# Reading a nanobody interface through its substitutions

The target is an ATP-binding protein from Actinokineospora, possibly a single domain of it: MIEWAVFTARVPVRVEQLASIRARVRGWMADCAITHHARHDVVWAASEALSSAIDHLRGRPGSTGSEATLTLHVDPDVVVLTATDHFAWTDPGPAAVDGLRVIGEVTDRVTLTTDPDTRVSTLVAVFPR

The starting binder is a nanobody of 122 residues: QVQLVESGGGSVQPGESLRLSCQASGRTISAFNMAWYRQAPGKQRELVARIYTDGSIKYGDSAWGRFTISRDNTRNTVYLQMTSLNVEDTAVYYCNGLLIIDEPLHISIEYWGRGTQVTVSS

The predicted pose of the binder on its target:
Amino acid sequence: MIEWAVFTARVPVRVEQLASIRARVRGWMADCAITHHARHDVVWAASEALSSAIDHLRGRPGSTGSEATLTLHVDPDVVVLTATDHFAWTDPGPAAVDGLRVIGEVTDRVTLTTDPDTRVSTLVAVFPR
Amino acid sequence: QVQLVESGGGSVQPGESLRLSCQASGRTISAFNMAWYRQAPGKQRELVARIYTDGSIKYGDSAWGRFTISRDNTRNTVYLQMTSLNVEDTAVYYCNGLLIIDEPLHISIEYWGRGTQVTVSS
Repeated sequence: MIEWAVFTARVPVRVEQLASIRARVRGWMADCAITHHARHDVVWAASEALSSAIDHLRGRPGSTGSEATLTLHVDPDVVVLTATDHFAWTDPGPAAVDGLRVIGEVTDRVTLTTDPDTRVSTLVAVFPR
Repeated sequence: QVQLVESGGGSVQPGESLRLSCQASGRTISAFNMAWYRQAPGKQRELVARIYTDGSIKYGDSAWGRFTISRDNTRNTVYLQMTSLNVEDTAVYYCNGLLIIDEPLHISIEYWGRGTQVTVSS
């Protein structure tokens, strides 16, 4: 029996990846026999985190070829989604903020942080037990 | 875009005082829970003091009675007044700002400064 599981994927920040990331997370959860009550919301939130990054980067200089790292940490007590990218997400537009609210509807907490030196942005979403 | 820039760090002897400043730009600090954190070599980053949007304050364990956080909304600046410094206070001090996007949903955006070095040695 698995006490905890971690999913990690590095994906291009492009709309073509949305269905793919949902399928990959769903398949990983099935392969690990994850039965957490929020598992379907986790799949959707992972897709929405990537969608928000796409919206934030649209048309910005230097965003071509941008990638994000999506991580899911699941154990008996907690489910955490982390989305990390290499662009400065310091002033998200209205669409990106709306995406954070969508994720917030299915989580206990959402925090977006940008490192001032590396300019790596990290979204952390914590799902209910 | 929001930026936080710390200043006022330096080298001092035990028993001396320092005042750290954090200048914010991009948004007014009145919308933020503002805080100071520190990280000593080999240690995890820890809370020193936080000042909330409503003016209430929380101090970390290491700051009790010696450090004071305050803010000046007209200068868009947060301060950390440190007194009775000792060698254990040697660390990089970081300004932190937490912008509350939606309080019922617990959604926030967190900003960090690059830090200012404080060194206490005899």

The site spans a target helix that includes Leu100, Arg101, Gly104 and Glu105, a strand from Asp108 to Thr114, and loops around Asp91 and Pro116. The nanobody's CDR3 loop lies along that strand, with residues 106, 108 and 110 making backbone hydrogen bonds to target Val110 and Leu112.

All structures and binding changes here are a model's predictions, and none is an experimental observation. Numbering is sequential along each chain, with no antibody scheme applied, and residues belong to the nanobody unless marked as the target's. Each design is built on and compared with the current lead, initially the starting sequence.

## Design 1

What happens on changing threonine 28 to serine in CDR1?

Result: The substitution is predicted to be harmless, with no clear gain. Neither residue keeps steady contact with the target, so the missing methyl group probably matters little. The current lead stays.

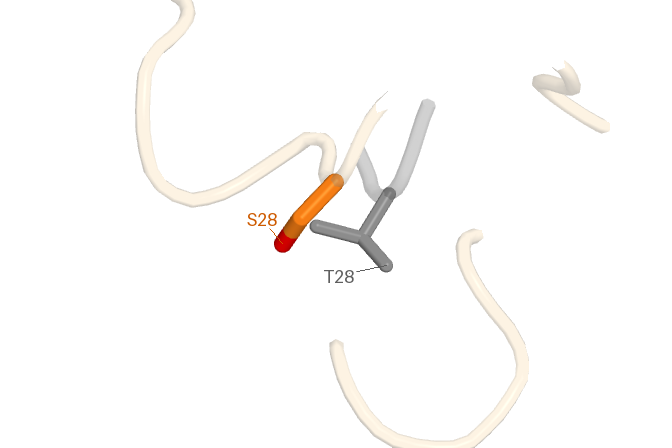
Threonine 28 to serine, with the old side chain gray and the new one orange; target residues, blue in these close-ups, are too distant to appear. Dashes in these pictures mark polar contacts in a single prediction; the text goes by what most predictions agree on, which may be fewer bonds.

## Design 2

How does changing leucine 105 to valine in CDR3 affect binding?

Result: It is predicted to weaken binding and is dropped. Leu105 rests against target Glu105. Valine touches both that residue and target Gly104, while Ile107 loses its own contact with the glycine. Valine is shorter and branches next to the backbone, a shape that may fit this helix less well.

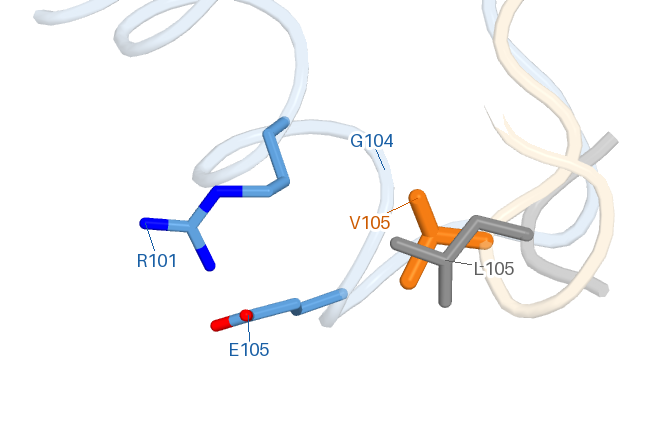
Leucine 105 to valine, beside target Arg101, Gly104 and Glu105.

## Design 3

What about leucine 105 to isoleucine, a side chain of the same size?

Result: This is computed to be unfavorable, so leucine stays. The contact moves from target Glu105 to target Gly104, and framework Arg114 loses a hydrogen bond to the backbone of target Pro116. Isoleucine shares valine's early branch, suggesting that shape matters here beyond size.

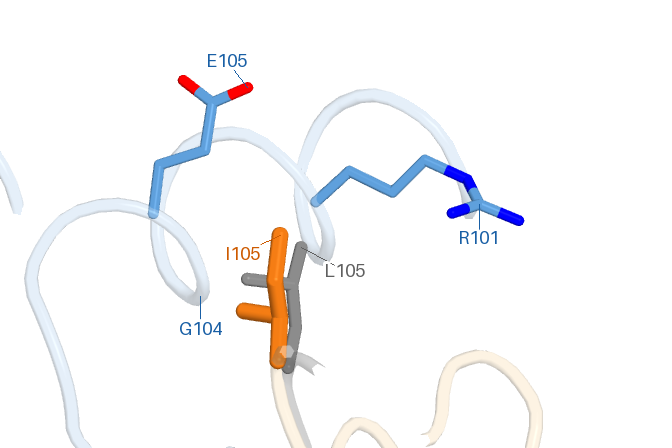
Leucine 105 to isoleucine, beside target Arg101, Gly104 and Glu105.

## Design 4

What follows from changing isoleucine 107 to valine in CDR3?

Result: Binding is predicted to strengthen, and this design becomes the current lead. Isoleucine touches target Leu100, Arg101, Gly104 and Val110, whereas valine keeps only the hydrophobic leucine and valine as partners. Meanwhile, Ile109 reaches target Leu100 and Gln1 meets target Thr90. The smaller side chain may let the loop settle more comfortably between helix and strand.

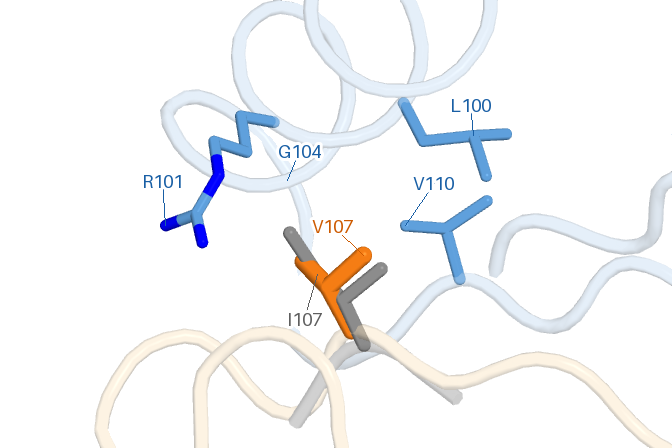
Isoleucine 107 to valine, among target Leu100, Arg101, Gly104 and Val110.

## Design 5

With Val107 in place, how does leucine 105 to valine fare?

Result: Again the substitution is predicted to be harmful and is discarded. Both side chains now lie against target Gly104 and Glu105, so their partners do not explain the difference. Ile109 loses contact with target Pro92, which hints at a shift farther along the loop.

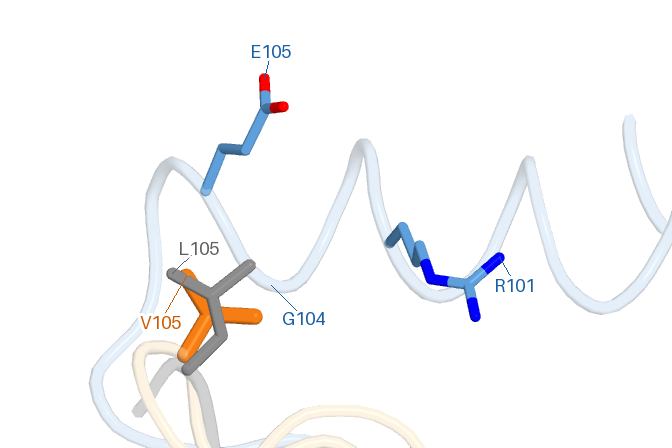
Leucine 105 to valine, near target Arg101, Gly104 and Glu105.

## Design 6

What is the effect of changing serine 108 to tyrosine, where CDR3 pairs with the target strand?

Result: The substitution is predicted to be helpful and joins Val107 in the current lead. Backbone hydrogen bonds to target Val110 and Leu112 persist. Serine's hydrogen bond to target Thr111 gives way to contact between the ring and target Arg109.

Aromatic rings often sit well against arginine's flat, charged end. That may outweigh the lost serine bond and two other losses: Ile109's contact with target Leu112 and Arg114's bond to target Pro116.

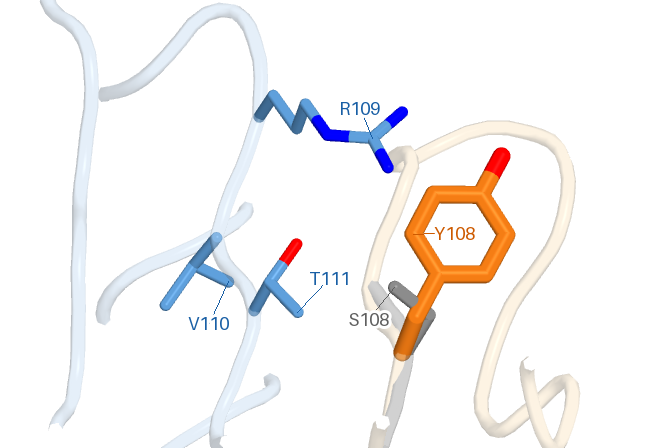
Serine 108 to tyrosine, alongside target Arg109, Val110 and Thr111.

## Design 7

How does CDR3 respond to aspartate 102 to asparagine together with tyrosine 111 to lysine?

Result: The pair is predicted to weaken binding greatly, and neither is kept. Asp102, which forms a salt bridge with target Arg101 in the starting design, only grazes it in the current lead; neutral asparagine has no steady partner. Tyr111 hydrogen-bonds to target Asp91, but lysine bonds to target Thr114 instead, despite a charge that might suit aspartate. Either substitution could contribute to the loss.

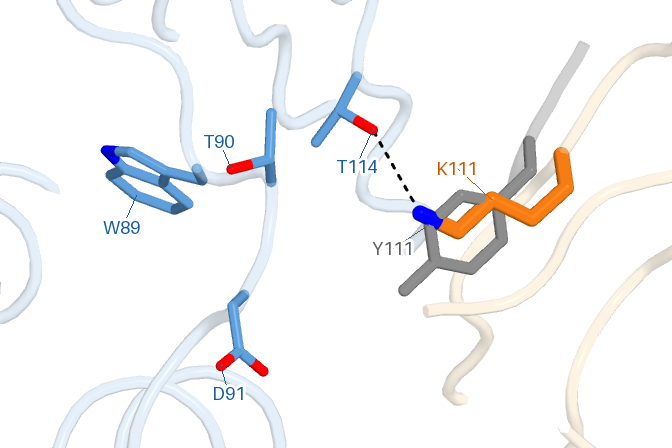
Tyrosine 111 to lysine, near target Trp89, Thr90, Asp91 and Thr114.

## Design 8

What does threonine 28 to serine do now that CDR3 has changed?

Result: It is computed to be neutral and is not adopted. Position 28 still has no steady partner. Elsewhere, Gln1, Asp102 and Arg114 gain polar contacts, and His106 leaves target Asp108. Such contacts can evidently come and go with little predicted consequence.

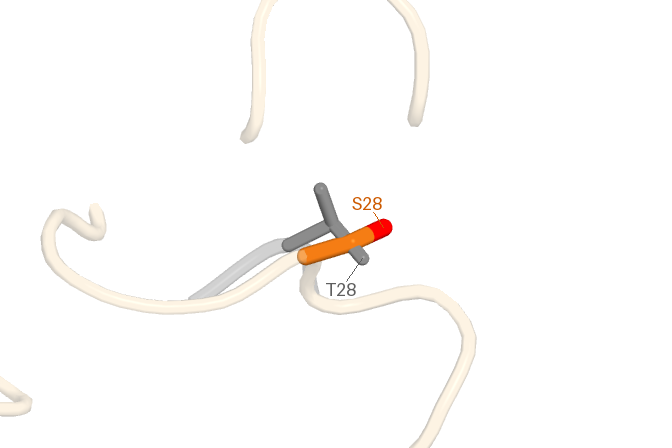
Threonine 28 to serine, with no target residue close enough to draw.

## Design 9

What comes of pairing aspartate 102 to asparagine with glutamate 110 to aspartate?

Result: The combination is computed to be unfavorable, leaving the current lead in place. Position 102 again loses its faint contact with target Arg101. Asp110 keeps the backbone bond to target Leu112 and still touches target Thr113, but lacks glutamate's hydrogen bond to that threonine. Being one carbon shorter may be the reason, though the outcome cannot be assigned to either substitution alone.

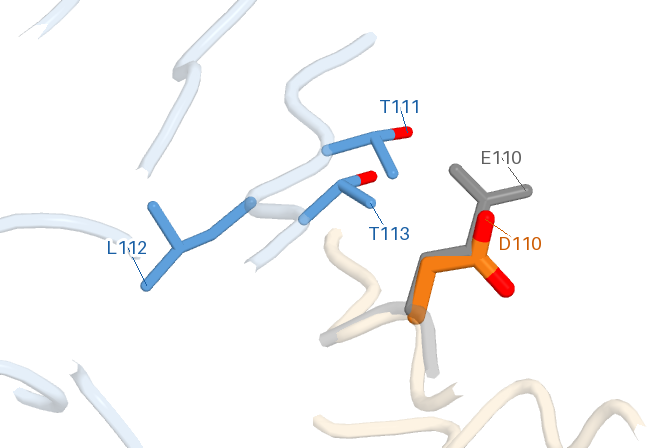
Glutamate 110 to aspartate, beside target Thr111, Leu112 and Thr113.

## Design 10

How does changing isoleucine 29 to leucine in CDR1 play out?

Result: Predicted binding is about the same, and isoleucine stays. Neither isomer engages the target steadily, so the position of the branch appears unimportant here.

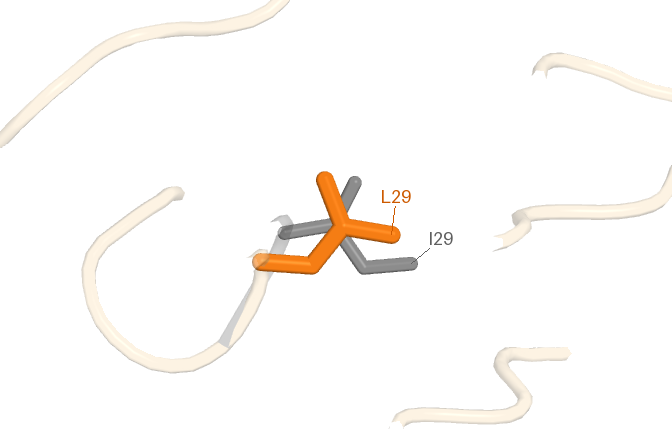
Isoleucine 29 to leucine, with no target residue near enough to show.

## Design 11

What does tyrosine 111 to threonine do by itself?

Result: It is predicted to weaken binding and is set aside. Threonine also has a hydroxyl, but it loses tyrosine's hydrogen bond to target Asp91 and finds no other steady partner. Asp102 regains its salt bridge with target Arg101 without making up the loss. Tyrosine's long, rigid ring probably holds its hydroxyl where the aspartate can accept a bond.

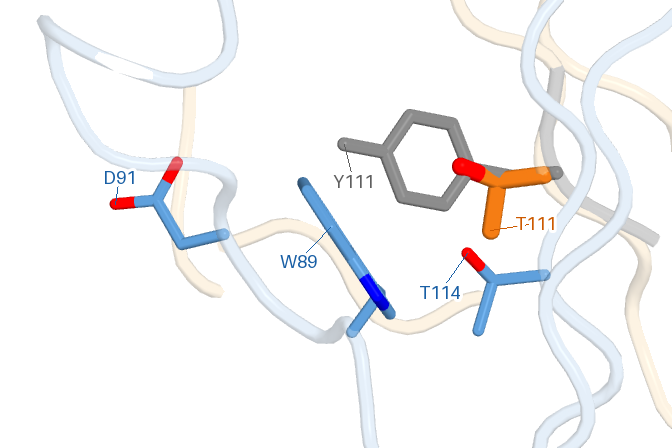
Tyrosine 111 to threonine, near target Trp89, Asp91 and Thr114.

## Design 12

What happens with tyrosine 108 to phenylalanine plus isoleucine 109 to lysine?

Result: Together they are predicted to be very harmful and are rejected. The model cannot place this nanobody reliably, so its contacts are unknown. In the current lead, Tyr108 lies against target Arg109, and Ile109 against target Pro92 and Leu100. A charge on that hydrophobic patch is a plausible cause, but the loss of tyrosine's hydroxyl is not tested separately.

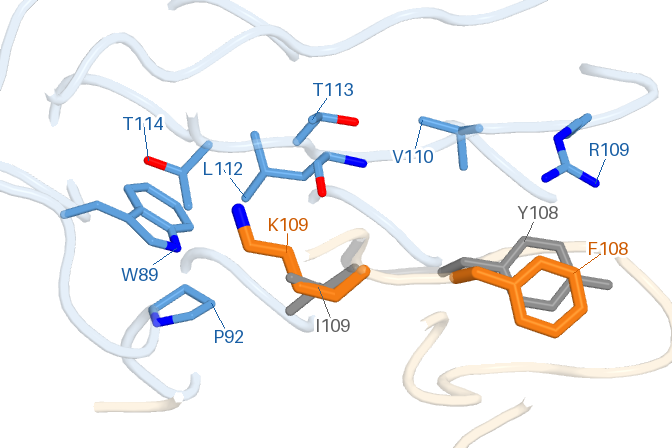
Tyrosine 108 to phenylalanine and isoleucine 109 to lysine, laid onto the earlier design's pose near target Pro92, Arg109, Val110 and Leu112.

## Design 13

What is the outcome of changing leucine 98 to glycine, early in CDR3?

Result: Weaker binding is predicted, so Leu98 remains. Leucine only brushes target Arg109 and Thr111, and glycine has no steady contact. Residues 101, 109 and 110 gain contacts, but His106 leaves target Asp108 and Tyr108 leaves target Arg109. Leucine may support the loop's shape, which flexible glycine would do poorly.

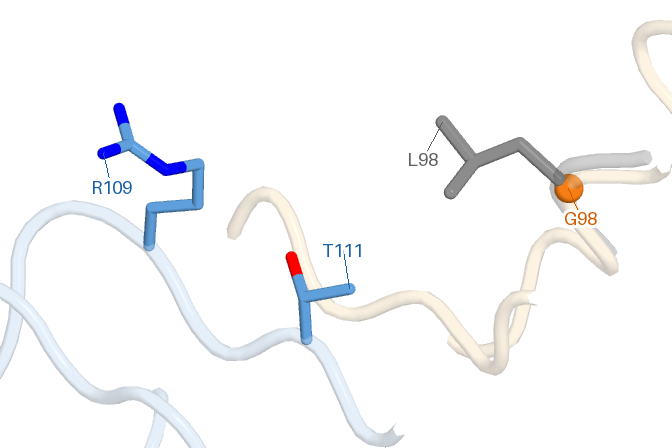
Leucine 98 to glycine, near target Arg109 and Thr111.

## Design 14

How does arginine 27 to tyrosine in CDR1 affect the complex?

Result: The substitution is computed to be neutral and is not carried forward. Neither the charged side chain nor the ring holds a steady contact. Framework Trp112 and Arg114 pick up contacts with target Pro116, without a clear predicted benefit.

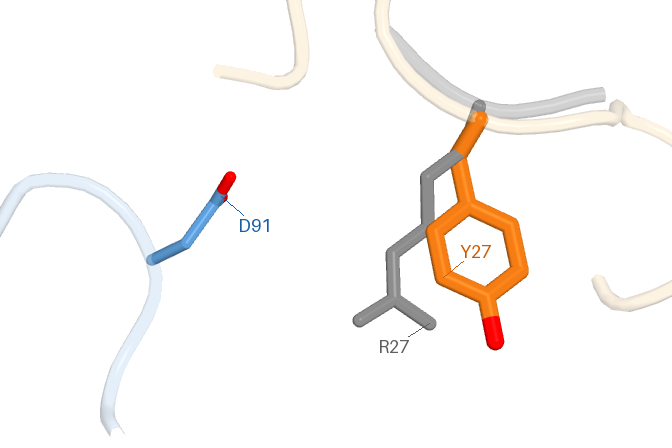
Arginine 27 to tyrosine, with target Asp91 nearby.

## Design 15

And arginine 27 to lysine, which keeps the positive charge?

Result: Lysine is predicted to be harmless but no better, so arginine stays. It makes no steady contact either, although Arg114 again bonds to the backbone of target Pro116. Charge at position 27 seems to matter little.

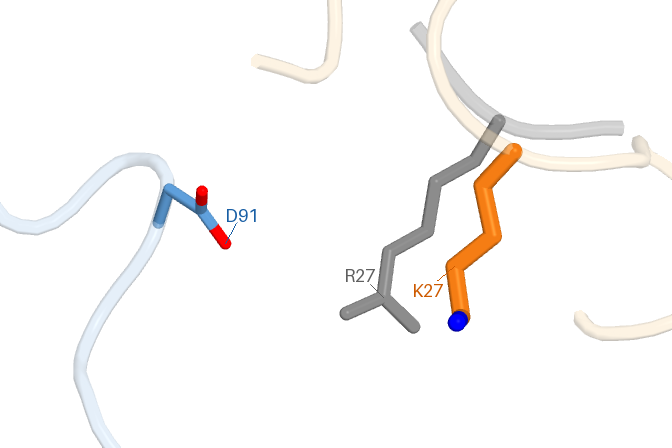
Arginine 27 to lysine, with target Asp91 nearby.

## Design 16

What follows from tyrosine 108 to leucine combined with tyrosine 111 to asparagine?

Result: Binding is predicted to weaken sharply, and both tyrosines are retained. Leu108 preserves the backbone pairing but touches target Thr111 in place of target Arg109. Asn111 loses the hydrogen bond to target Asp91 and has no steady partner. New polar contacts from Asp102 and His106 do not compensate. Design 11 makes position 111 a likely contributor, though its share is unknown.

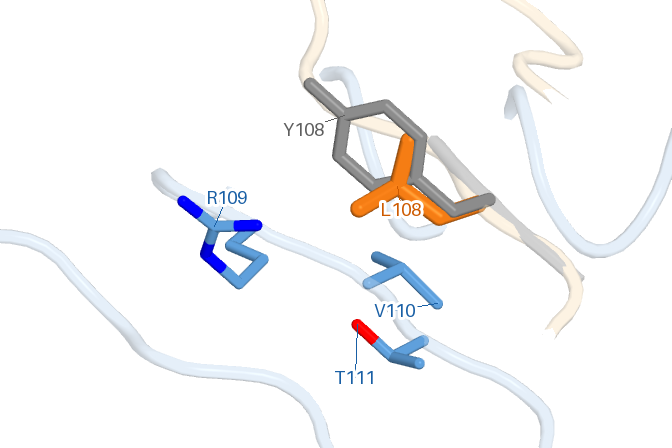
Tyrosine 108 to leucine, alongside target Arg109, Val110 and Thr111.

## Design 17

How does CDR3 take histidine 106 to glycine together with isoleucine 109 to leucine?

Result: The pair is computed to be favorable, and both enter the current lead. Glycine gives up histidine's contacts with target Asp108 and Arg109 but keeps the backbone bond to target Val110. Leu109 still touches target Pro92 and trades target Leu100 for target Leu112, while Leu105 gains target Arg101. A more flexible backbone, a better hydrophobic fit or both could explain the gain.

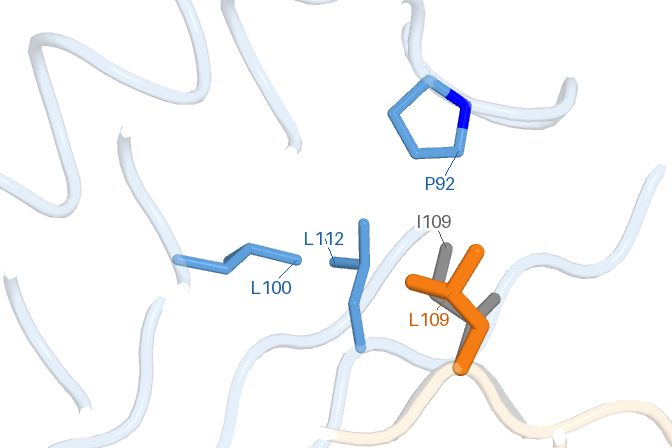
Isoleucine 109 to leucine, among target Pro92, Leu100 and Leu112.

## Design 18

What do leucine 105 to isoleucine and tyrosine 111 to tryptophan do together?

Result: They are predicted to be strongly harmful and are dropped. Ile105 keeps leucine's partners, target Arg101, Gly104 and Glu105. Tyr111 both rests against and hydrogen-bonds to target Asp91, whereas bulkier tryptophan only skims target Thr90 and Thr114. Single substitutions at both positions have already weakened predicted binding, so both may contribute.

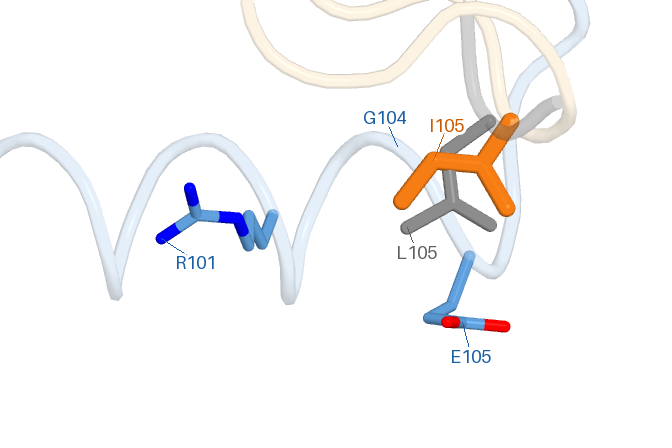
Leucine 105 to isoleucine, beside target Arg101, Gly104 and Glu105.

## What this target wants from a binder

The best overall is design 17: QVQLVESGGGSVQPGESLRLSCQASGRTISAFNMAWYRQAPGKQRELVARIYTDGSIKYGDSAWGRFTISRDNTRNTVYLQMTSLNVEDTAVYYCNGLLIIDEPLGVYLEYWGRGTQVTVSS

It carries histidine 106 to glycine, isoleucine 107 to valine, serine 108 to tyrosine and isoleucine 109 to leucine. It is predicted to bind far more strongly than the starting nanobody, and its interface is modelled with confidence.

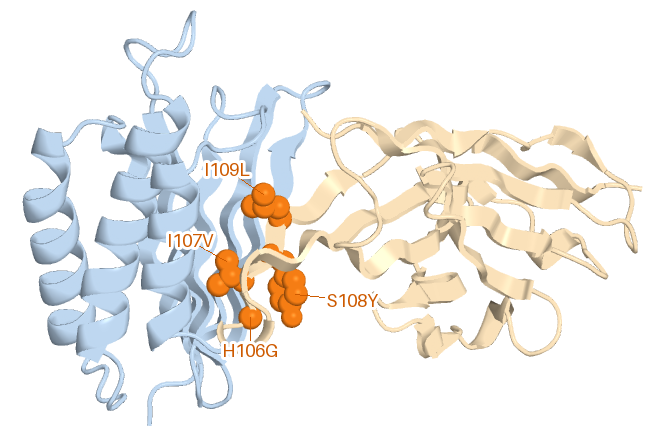
The final complex, with the target pale blue, the binder pale orange and the side chains that differ from the start as orange spheres.

The predictions favor an interface carried by CDR3 residues 105 to 111, with the backbone at 106, 108 and 110 paired to target Val110 and Leu112. Hydrophobic side chains fill in around this pairing: leucine at 105 against the helix, a compact valine at 107 against target Leu100 and Val110, and leucine at 109 against target Pro92 and Leu112. The support for Leu109 and Gly106 applies only to the two together.

They also favor tyrosine at 108 over target Arg109, tyrosine at 111 reaching target Asp91 and, less certainly, glutamate at 110 bonding to target Thr113. At the edges, Gln1 and Val2 hydrogen-bond to target Asp91 and Arg114 forms a salt bridge with target Asp117, though no substitution tests these. The changes tried at CDR1 positions 27 to 29 make little predicted difference.

The predictions argue against valine or isoleucine at 105, glycine at 98 and replacing Tyr111. Lysine at 109, aspartate at 110 and asparagine at 102 also warrant caution, although each appears only alongside another substitution.